Nanobody variants against a glutaredoxin domain-containing protein

The starting design is a nanobody (VHH) with this sequence: EVQLVESGGGVVQPGGSLRLSCAASGFAVSRENMYWYRQAAGIERELIAAIENSGGTYYVDSVKGRFTISRDNSENTMYLQMNSLRAEDTGLYYCARINGNSGGSSQEEAGKLSWGQGTLVTVSS

Its target is a glutaredoxin domain-containing protein from Flavobacteriaceae: MKKSTAIILFLMLCLGQQLSAQQNQSKTTPVSEKKVMIVYGSDECHHCTDTKKYLKENNIEFVFYDIDKNQEALKEMLFKLKNANISLNNLSIPVIDKQGVIFTNDIPFEAFLKKLN

This is the structural model for those sequences.
């Protein structure tokens, strides 16, 4: 009876360690996760429409939120600017979220477009 | 040409109320997001409230619950109702919009703010 109990406990310990190692390997960074560029702007603003055109022509995937049409899009843009320590005192569109890096149309427009690459 | 004209400022005691107006021309207030900013002496201009063209509103914490932004589309006018005024609310109040493809002006650049001349609010006992 004593020897059989010790063998069962030993096997359970070995199995537990193998399962933990396999689970840890399977939880590494998912390859399918996409960090898509987000553009906040307006279709009434030619810098915003030119930005969309530039991104399309350069085959850069993006999502566009029109702050004039999409409910809550303005609030989301303002929140991201505030959290990035970008002043709300001189709002400028388009606003870009490039994989968590926030920047805005606050430089000459051709230089702004080059930052999208 | 886009113009923004603020009015309704004045001198009021603490705890008092004022209603500011922003008369717009060269665009429809119903089609754009609009903003109120204020500037106290020696301080940068600060955003205090916004209204989305869909009717959604945004307020900074210092005015939330005391100020109400609204608009009248038939008068092409935005308003700021200011209640429970405090000495720290003293300043020059501006309405603003982000420039688009319409309503060009000599200082207008697409995607940038444009401003009125402001209306002065003084809160003193």
């Amino acid at each position: 009876m004593k020897k059989s109990t010790a063998i069962i406990l030993f096997l359970m310990l070995c199995l537990g360690q193998q399962l933990s190692a396999q689970q840890n390997q399977s939880k590494t960074t998912p390859v399918s996760e996409k960090k898509v560029m987000i553009v906040y702007g307006s279709d009434e603003c030619h810098h915003c429409t030119d930005t969309k055109k530039y991104l399309k022509e350069n085959n850069i995937e993006f999502v566009f939120y029109d702050i004039d049409k999409n409910q809550e899009a303005l609030k989301e843009m303002l929140f991201k600017l505030k959290n990035a320590n970008i002043s709300l005192n001189n709002l400028s569109i388009p606003v870009i979220d490039k994989q968590g890096v926030i920047f805005t149309n606050d430089i000459p427009f051709e230089a702004f477009l080059k930052k999208l690459n | 040409e886009v113009q923004l004209v603020e009015s309704g400022g004045g001198v009021v005691q603490p705890g008092g109320s004022l209603r500011l107006s922003c008369a717009a021309s060269g665009f429809a207030v119903s089609r754009e997001n609009m903003y109120w900013y204020r500037q106290a002496a020696g301080i940068e201009r600060e955003l205090i409230a916004a209204i989305e063209n869909s009717g959604g509103t945004y307020y900074v914490d210092s005015v939330k619950g005391r100020f109400t932004i609204s608009r009248d589309n038939s008068e092409n006018t935005m308003y700021l109702q200011m209640n429970s005024l405090r000495a720290e609310d003293t300043g020059l109040y501006y309405c603003a919009r982000i420039n688009g493809n319409s309503g060009g002006s000599s200082q207008e650049e697409a995607g940038k703010l444009s401003w009125g001349q402001g209306t002065l609010v003084t809160v003193s006992s």

All structures and binding effects here come from computation, not measurement. Residues are numbered sequentially along each chain.

The binder's CDR1 and CDR2 sit against target Ile67 and Asp68 and the helix bearing Gln71, Leu74, Lys75 and Leu78. CDR3 reaches target Glu44 through His47, as well as Ile93 and Asn105. The target loop from Leu88 to Ile93 meets the binder's Tyr35, Ile98, Gly111 and Leu113, and forms hydrogen bonds with framework residues Tyr37, Glu44 and Arg45. Each mutant is made from, and compared with, the best design so far, called the baseline.

Mutant 1. Alanine in place of Asn53, in CDR2, is predicted to make the binder superior to the starting design. Asparagine hydrogen-bonds to the backbone of target Asp68; alanine gives up that bond but still rests against the residue. New hydrogen bonds link binder Asn33 to target Asp68 and binder Glu52 to the backbone of target Glu72, so the smaller side chain may let its neighbours settle better. This becomes the baseline.

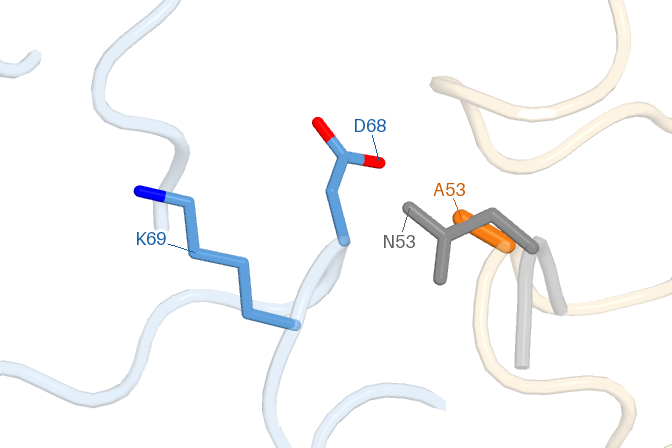
Alanine (orange) in place of Asn53 (gray), with target Asp68 and Lys69 in blue. Dashes in these pictures mark polar contacts in a single prediction; the description keeps to bonds found in a majority of the models.

Mutant 2. Histidine in place of Asn101, in CDR3, ranks about level with the baseline in predicted binding. Asparagine hydrogen-bonds to the backbones of target Glu44 and His46 and lies against Cys45, whereas histidine only grazes target Glu44. Those polar contacts apparently contribute little, perhaps because water can satisfy the same groups. The baseline stands.

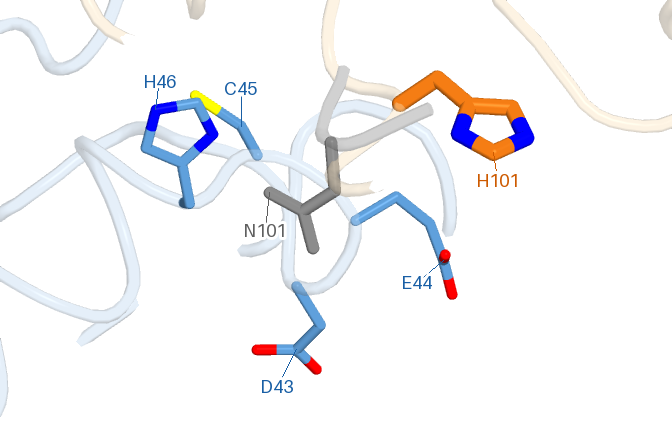
Histidine in place of Asn101, with target Asp43, Glu44, Cys45 and His46.

Mutant 3. With threonine in place of Asn33, in CDR1, the computed result is a gain in binding. Threonine keeps the hydrogen bonds to target Ile67 and Asp68, although both this position and binder Tyr35 lose contact with target Leu74. Binder Glu52 now lies against target Asp68 and Gln71, bonding to the backbone of Gln71 instead of Glu72. The compact side chain may allow CDR2 a closer fit. The replacement is carried forward.

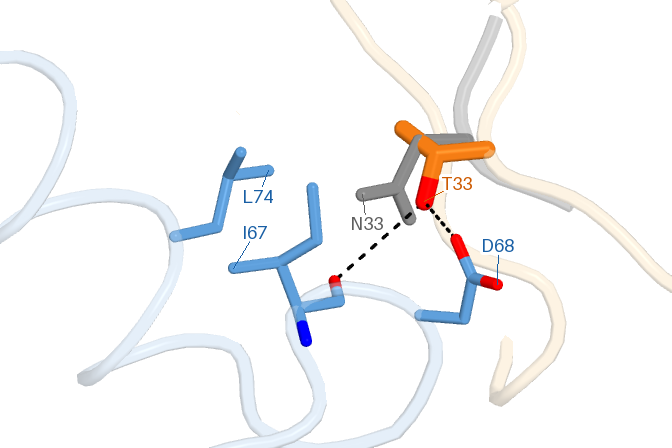
Threonine in place of Asn33, with target Ile67, Asp68 and Leu74.

Mutant 4. Predicted affinity with glutamine in place of Ala110, in CDR3, turns out essentially unchanged. Both residues touch target His47 and use their backbone to hydrogen-bond with His47 and Asn105. Glutamine also reaches target His46 and bonds to its backbone, but binder Asn101 loses a bond to target Asp43. The exchange brings no evident benefit, and alanine stays.

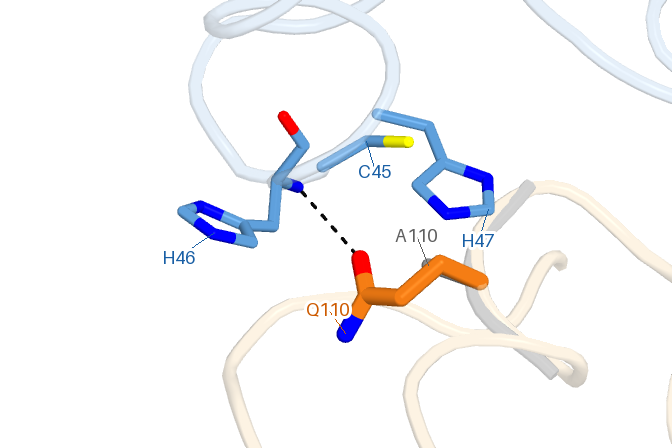
Glutamine in place of Ala110, with target Cys45, His46 and His47.

Mutant 5. Threonine in place of Asn101 is expected to leave binding on par with the baseline. Asparagine's hydrogen bonds to target Asp43, Glu44 and His46 disappear, leaving only contact with His46. As with histidine, an elaborate polar network appears dispensable. The replacement is not kept.

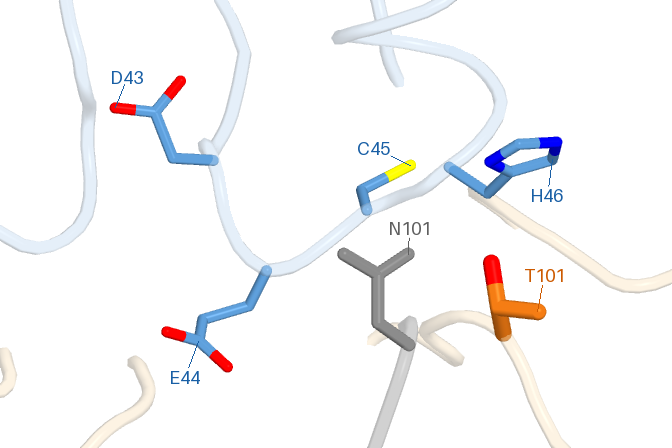
Threonine in place of Asn101, with target Asp43, Glu44, Cys45 and His46.

Mutant 6. Threonine in place of Ile98 and glutamine in place of Leu113, both in CDR3, put predicted binding far below the baseline. Position 98 still touches target Ile93 and position 113 still touches Asn90, but both lose target Leu91. The binder shifts, giving up contacts with target Lys69, Asp43 and Glu44. Polar side chains probably cover the nonpolar Leu91 poorly, though the cost cannot be divided between the replacements. Both are dropped.

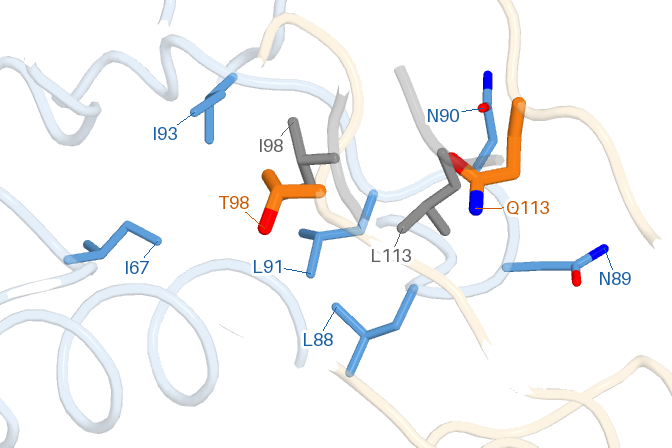
Threonine in place of Ile98 and glutamine in place of Leu113, with target Asn90, Leu91 and Ile93.

Mutant 7. For arginine in place of Gly111 together with isoleucine in place of Leu113, the modelled result is a large loss of binding. Glycine's backbone hydrogen bond to the backbone of target Ile93 is gone, and arginine merely brushes target Asp106 through Pro108. Isoleucine only skims the target loop where leucine fits against Asn90 and Leu91. Arginine may be too bulky for the close backbone approach, or isoleucine's branching may spoil the fit, or both. Neither is kept.

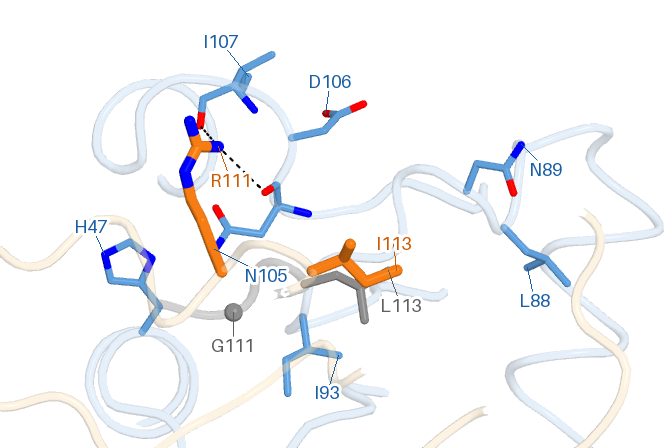
Arginine in place of Gly111 and isoleucine in place of Leu113, with target Leu88, Asn89, Ile93 and Asp106.

Mutant 8. With proline in place of Tyr58, in CDR2, and arginine in place of Asn101, computed affinity stays about the same. Proline meets target Leu74 and Lys75 instead of Leu78, while arginine retains only contact with target His46. Binder Gly100 gains a backbone hydrogen bond with that histidine, but binder Thr33 loses its bond to target Ile67, and Ile98 leaves target Leu91. These changes may offset one another or each be small. The baseline holds.

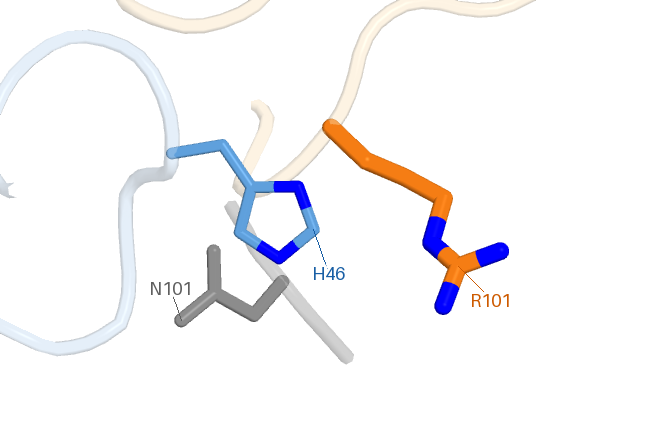
Arginine in place of Asn101 near target His46, with the old binder laid onto the new pose.

Mutant 9. Histidine in place of Gln107, in CDR3, gives a binder predicted to match the baseline. The backbone hydrogen bond to target His47 persists, while the residue leans on His47 instead of His46. A bond made by the backbone can survive a change of side chain, which may explain the tolerance. Glutamine remains.

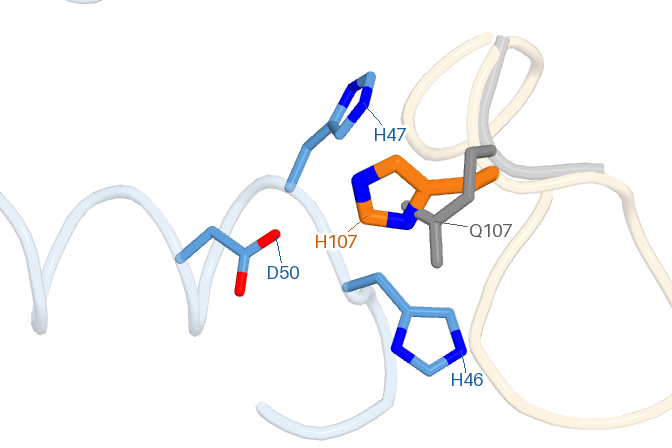
Histidine in place of Gln107, with target His46, His47 and Asp50.

Mutant 10. Glutamate in place of Thr33, combined with phenylalanine in place of Leu113, ranks far below the baseline in computed binding. No reliable arrangement of the complex emerges, so there are no new contacts to interpret. Judging from the old ones, glutamate could be repelled by target Asp68, and phenylalanine could crowd target Asn90 and Leu91. Neither idea is tested separately, and the pair is discarded.

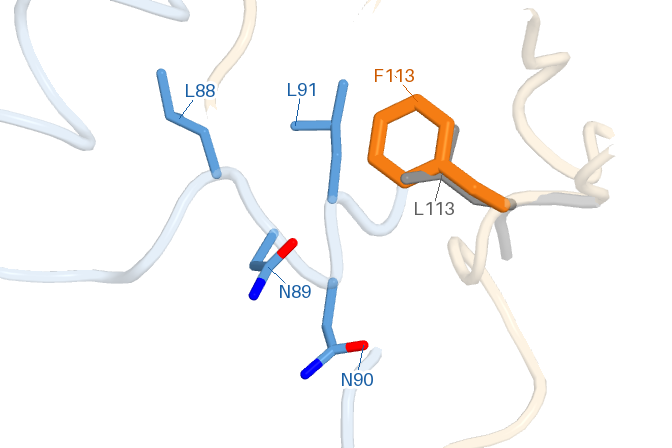
Phenylalanine in place of Leu113, laid onto the earlier design's pose, with target Leu88 through Leu91.

Mutant 11. With valine in place of Glu32, in CDR1, and glycine in place of Asn101, the predicted result is a gain in binding. Glu32 hardly reaches target Asp68, whereas valine rests against target Glu44, as binder Arg31 now does. Glycine gives up asparagine's hydrogen bonds, while neighbouring Gly100 pairs with the backbone of target His46; binder Ile98 loses target Leu91. Removing a negative charge near acidic target residues may help, as may a more flexible CDR3, but neither replacement is isolated. Both enter the baseline.

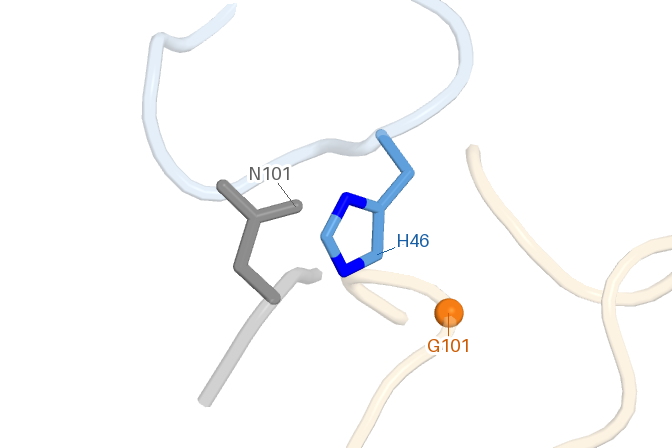
Glycine in place of Asn101 near target His46, with the old binder laid onto the new pose.

Mutant 12. Modelled affinity with tryptophan in place of Tyr58 is effectively unchanged. Either aromatic side chain lies against Leu78 on the target helix, and the larger ring finds no additional partner, which may be why it adds nothing. Tyrosine is retained.

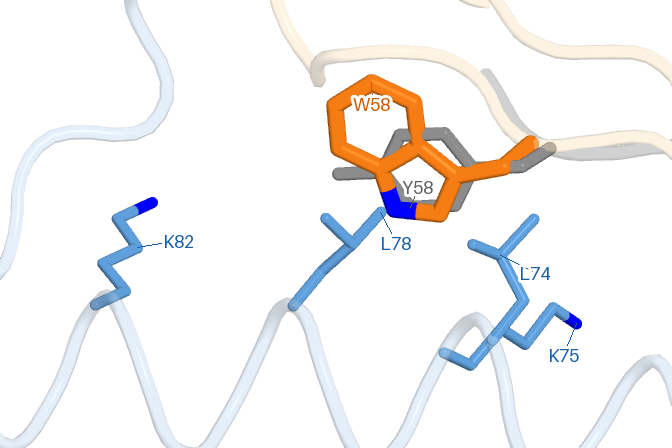
Tryptophan in place of Tyr58, with target Leu74, Lys75, Leu78 and Lys82.

Mutant 13. Glutamate in place of Tyr35, in CDR1, is predicted to make the binder far inferior to the baseline. Tyrosine covers target Leu91, which glutamate scarcely reaches. Hydrogen bonds also vanish from binder Tyr37, Arg45 and Ala110 to target Leu88, Asn89 and His47, respectively. Exchanging an aromatic ring for a charge beside a hydrophobic residue seems to loosen the wider interface. Here the loss belongs to a single replacement, and tyrosine stays.

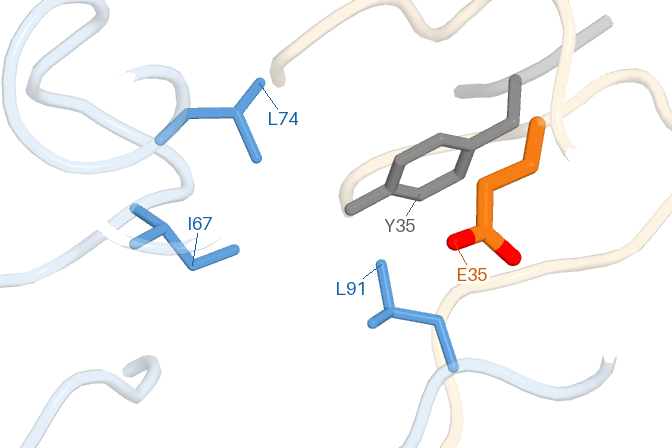
Glutamate in place of Tyr35, with target Ile67, Leu74 and Leu91.

Mutant 14. Serine in place of Ala110 comes out roughly level with the baseline in computed binding. It preserves alanine's contacts with target His47 and Asn105 and adds hydrogen bonds to the backbones of target His46 and His47. A hydroxyl must shed water to make such bonds, which may cancel their benefit. Serine is not adopted.

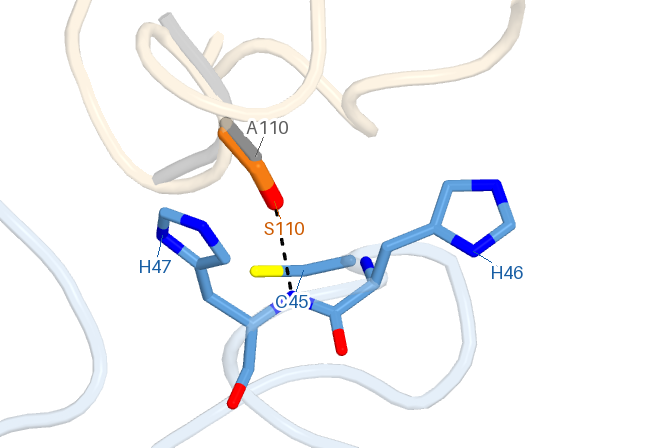
Serine in place of Ala110, with target Cys45, His46 and His47.

Mutant 15. For arginine in place of Tyr35 along with aspartate in place of Gly101, the predicted result is a large loss of binding. The modelled complex is too uncertain for its contacts to be read. Losing the ring on target Leu91 is a plausible cause, given mutant 13, but aspartate could also be unwelcome near target Asp43 and Glu44. Neither replacement goes forward.

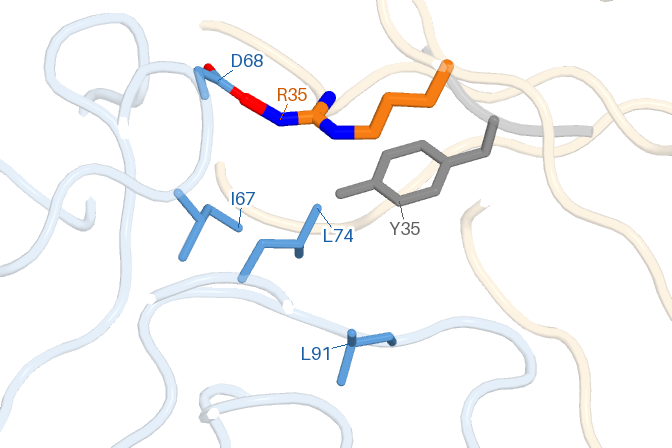
Arginine in place of Tyr35, with target Ile67, Asp68, Leu74 and Leu91.

Mutant 16. Expected affinity with asparagine in place of Ala110 turns out much the same. The backbone bonds to target His47 and Asn105 remain, asparagine adds bonds to the backbones of target His46 and His47, and binder Ile98 regains target Leu91. The contacts alone do not explain why these additions bring no gain, though the result agrees with those for glutamine and serine. The baseline is unchanged.

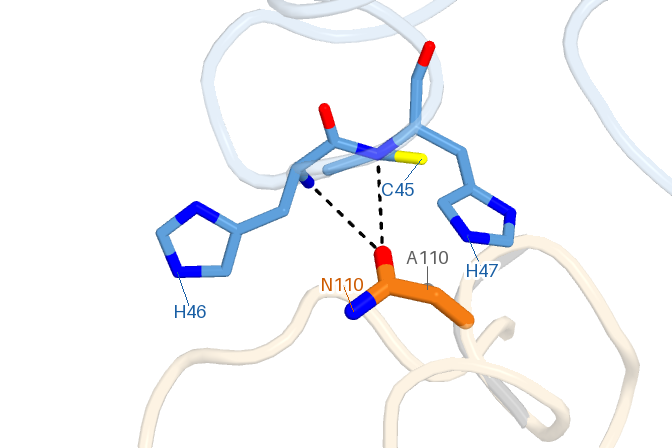
Asparagine in place of Ala110, with target Cys45, His46 and His47.

The best design overall is mutant 11, which carries valine in place of Glu32, threonine in place of Asn33, alanine in place of Asn53 and glycine in place of Asn101. Its predicted binding is far better than that of the starting design, and its confidently modelled interface includes a salt bridge from binder Arg31 to target Glu44.

Its sequence is: EVQLVESGGGVVQPGGSLRLSCAASGFAVSRVTMYWYRQAAGIERELIAAIEASGGTYYVDSVKGRFTISRDNSENTMYLQMNSLRAEDTGLYYCARINGGSGGSSQEEAGKLSWGQGTLVTVSS

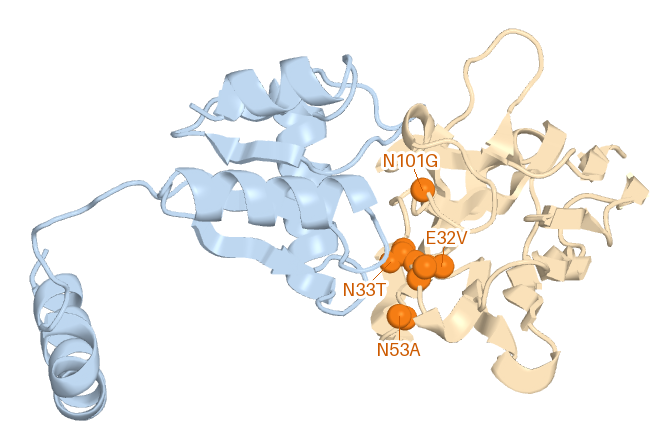
The whole final complex, with the target pale blue, the binder pale orange and the side chains that differ from the start as orange spheres.

Against this target, the predictions favor hydrophobic cover for target Leu91 and Ile93. The clearest case is the binder's aromatic Tyr35. Nonpolar Ile98 and Leu113 also appear worth keeping, as does Gly111, whose backbone pairs with target Ile93, although the evidence for these comes only from paired replacements. Every mutant that brings charge, polarity or a different shape into this group fares far worse.

Near the acidic target residues Asp68 and Glu44, the predictions favor compact, uncharged binder residues: threonine at 33, alanine at 53, and valine at 32 together with glycine at 101. Binder positions 58, 107 and 110 tolerate the replacements tried, but neither a larger ring at 58 nor extra hydrogen bonds from 110 improve predicted binding. The favored design therefore leaves the hydrophobic contacts intact, avoids charges beside target Leu91, and uses small side chains around them.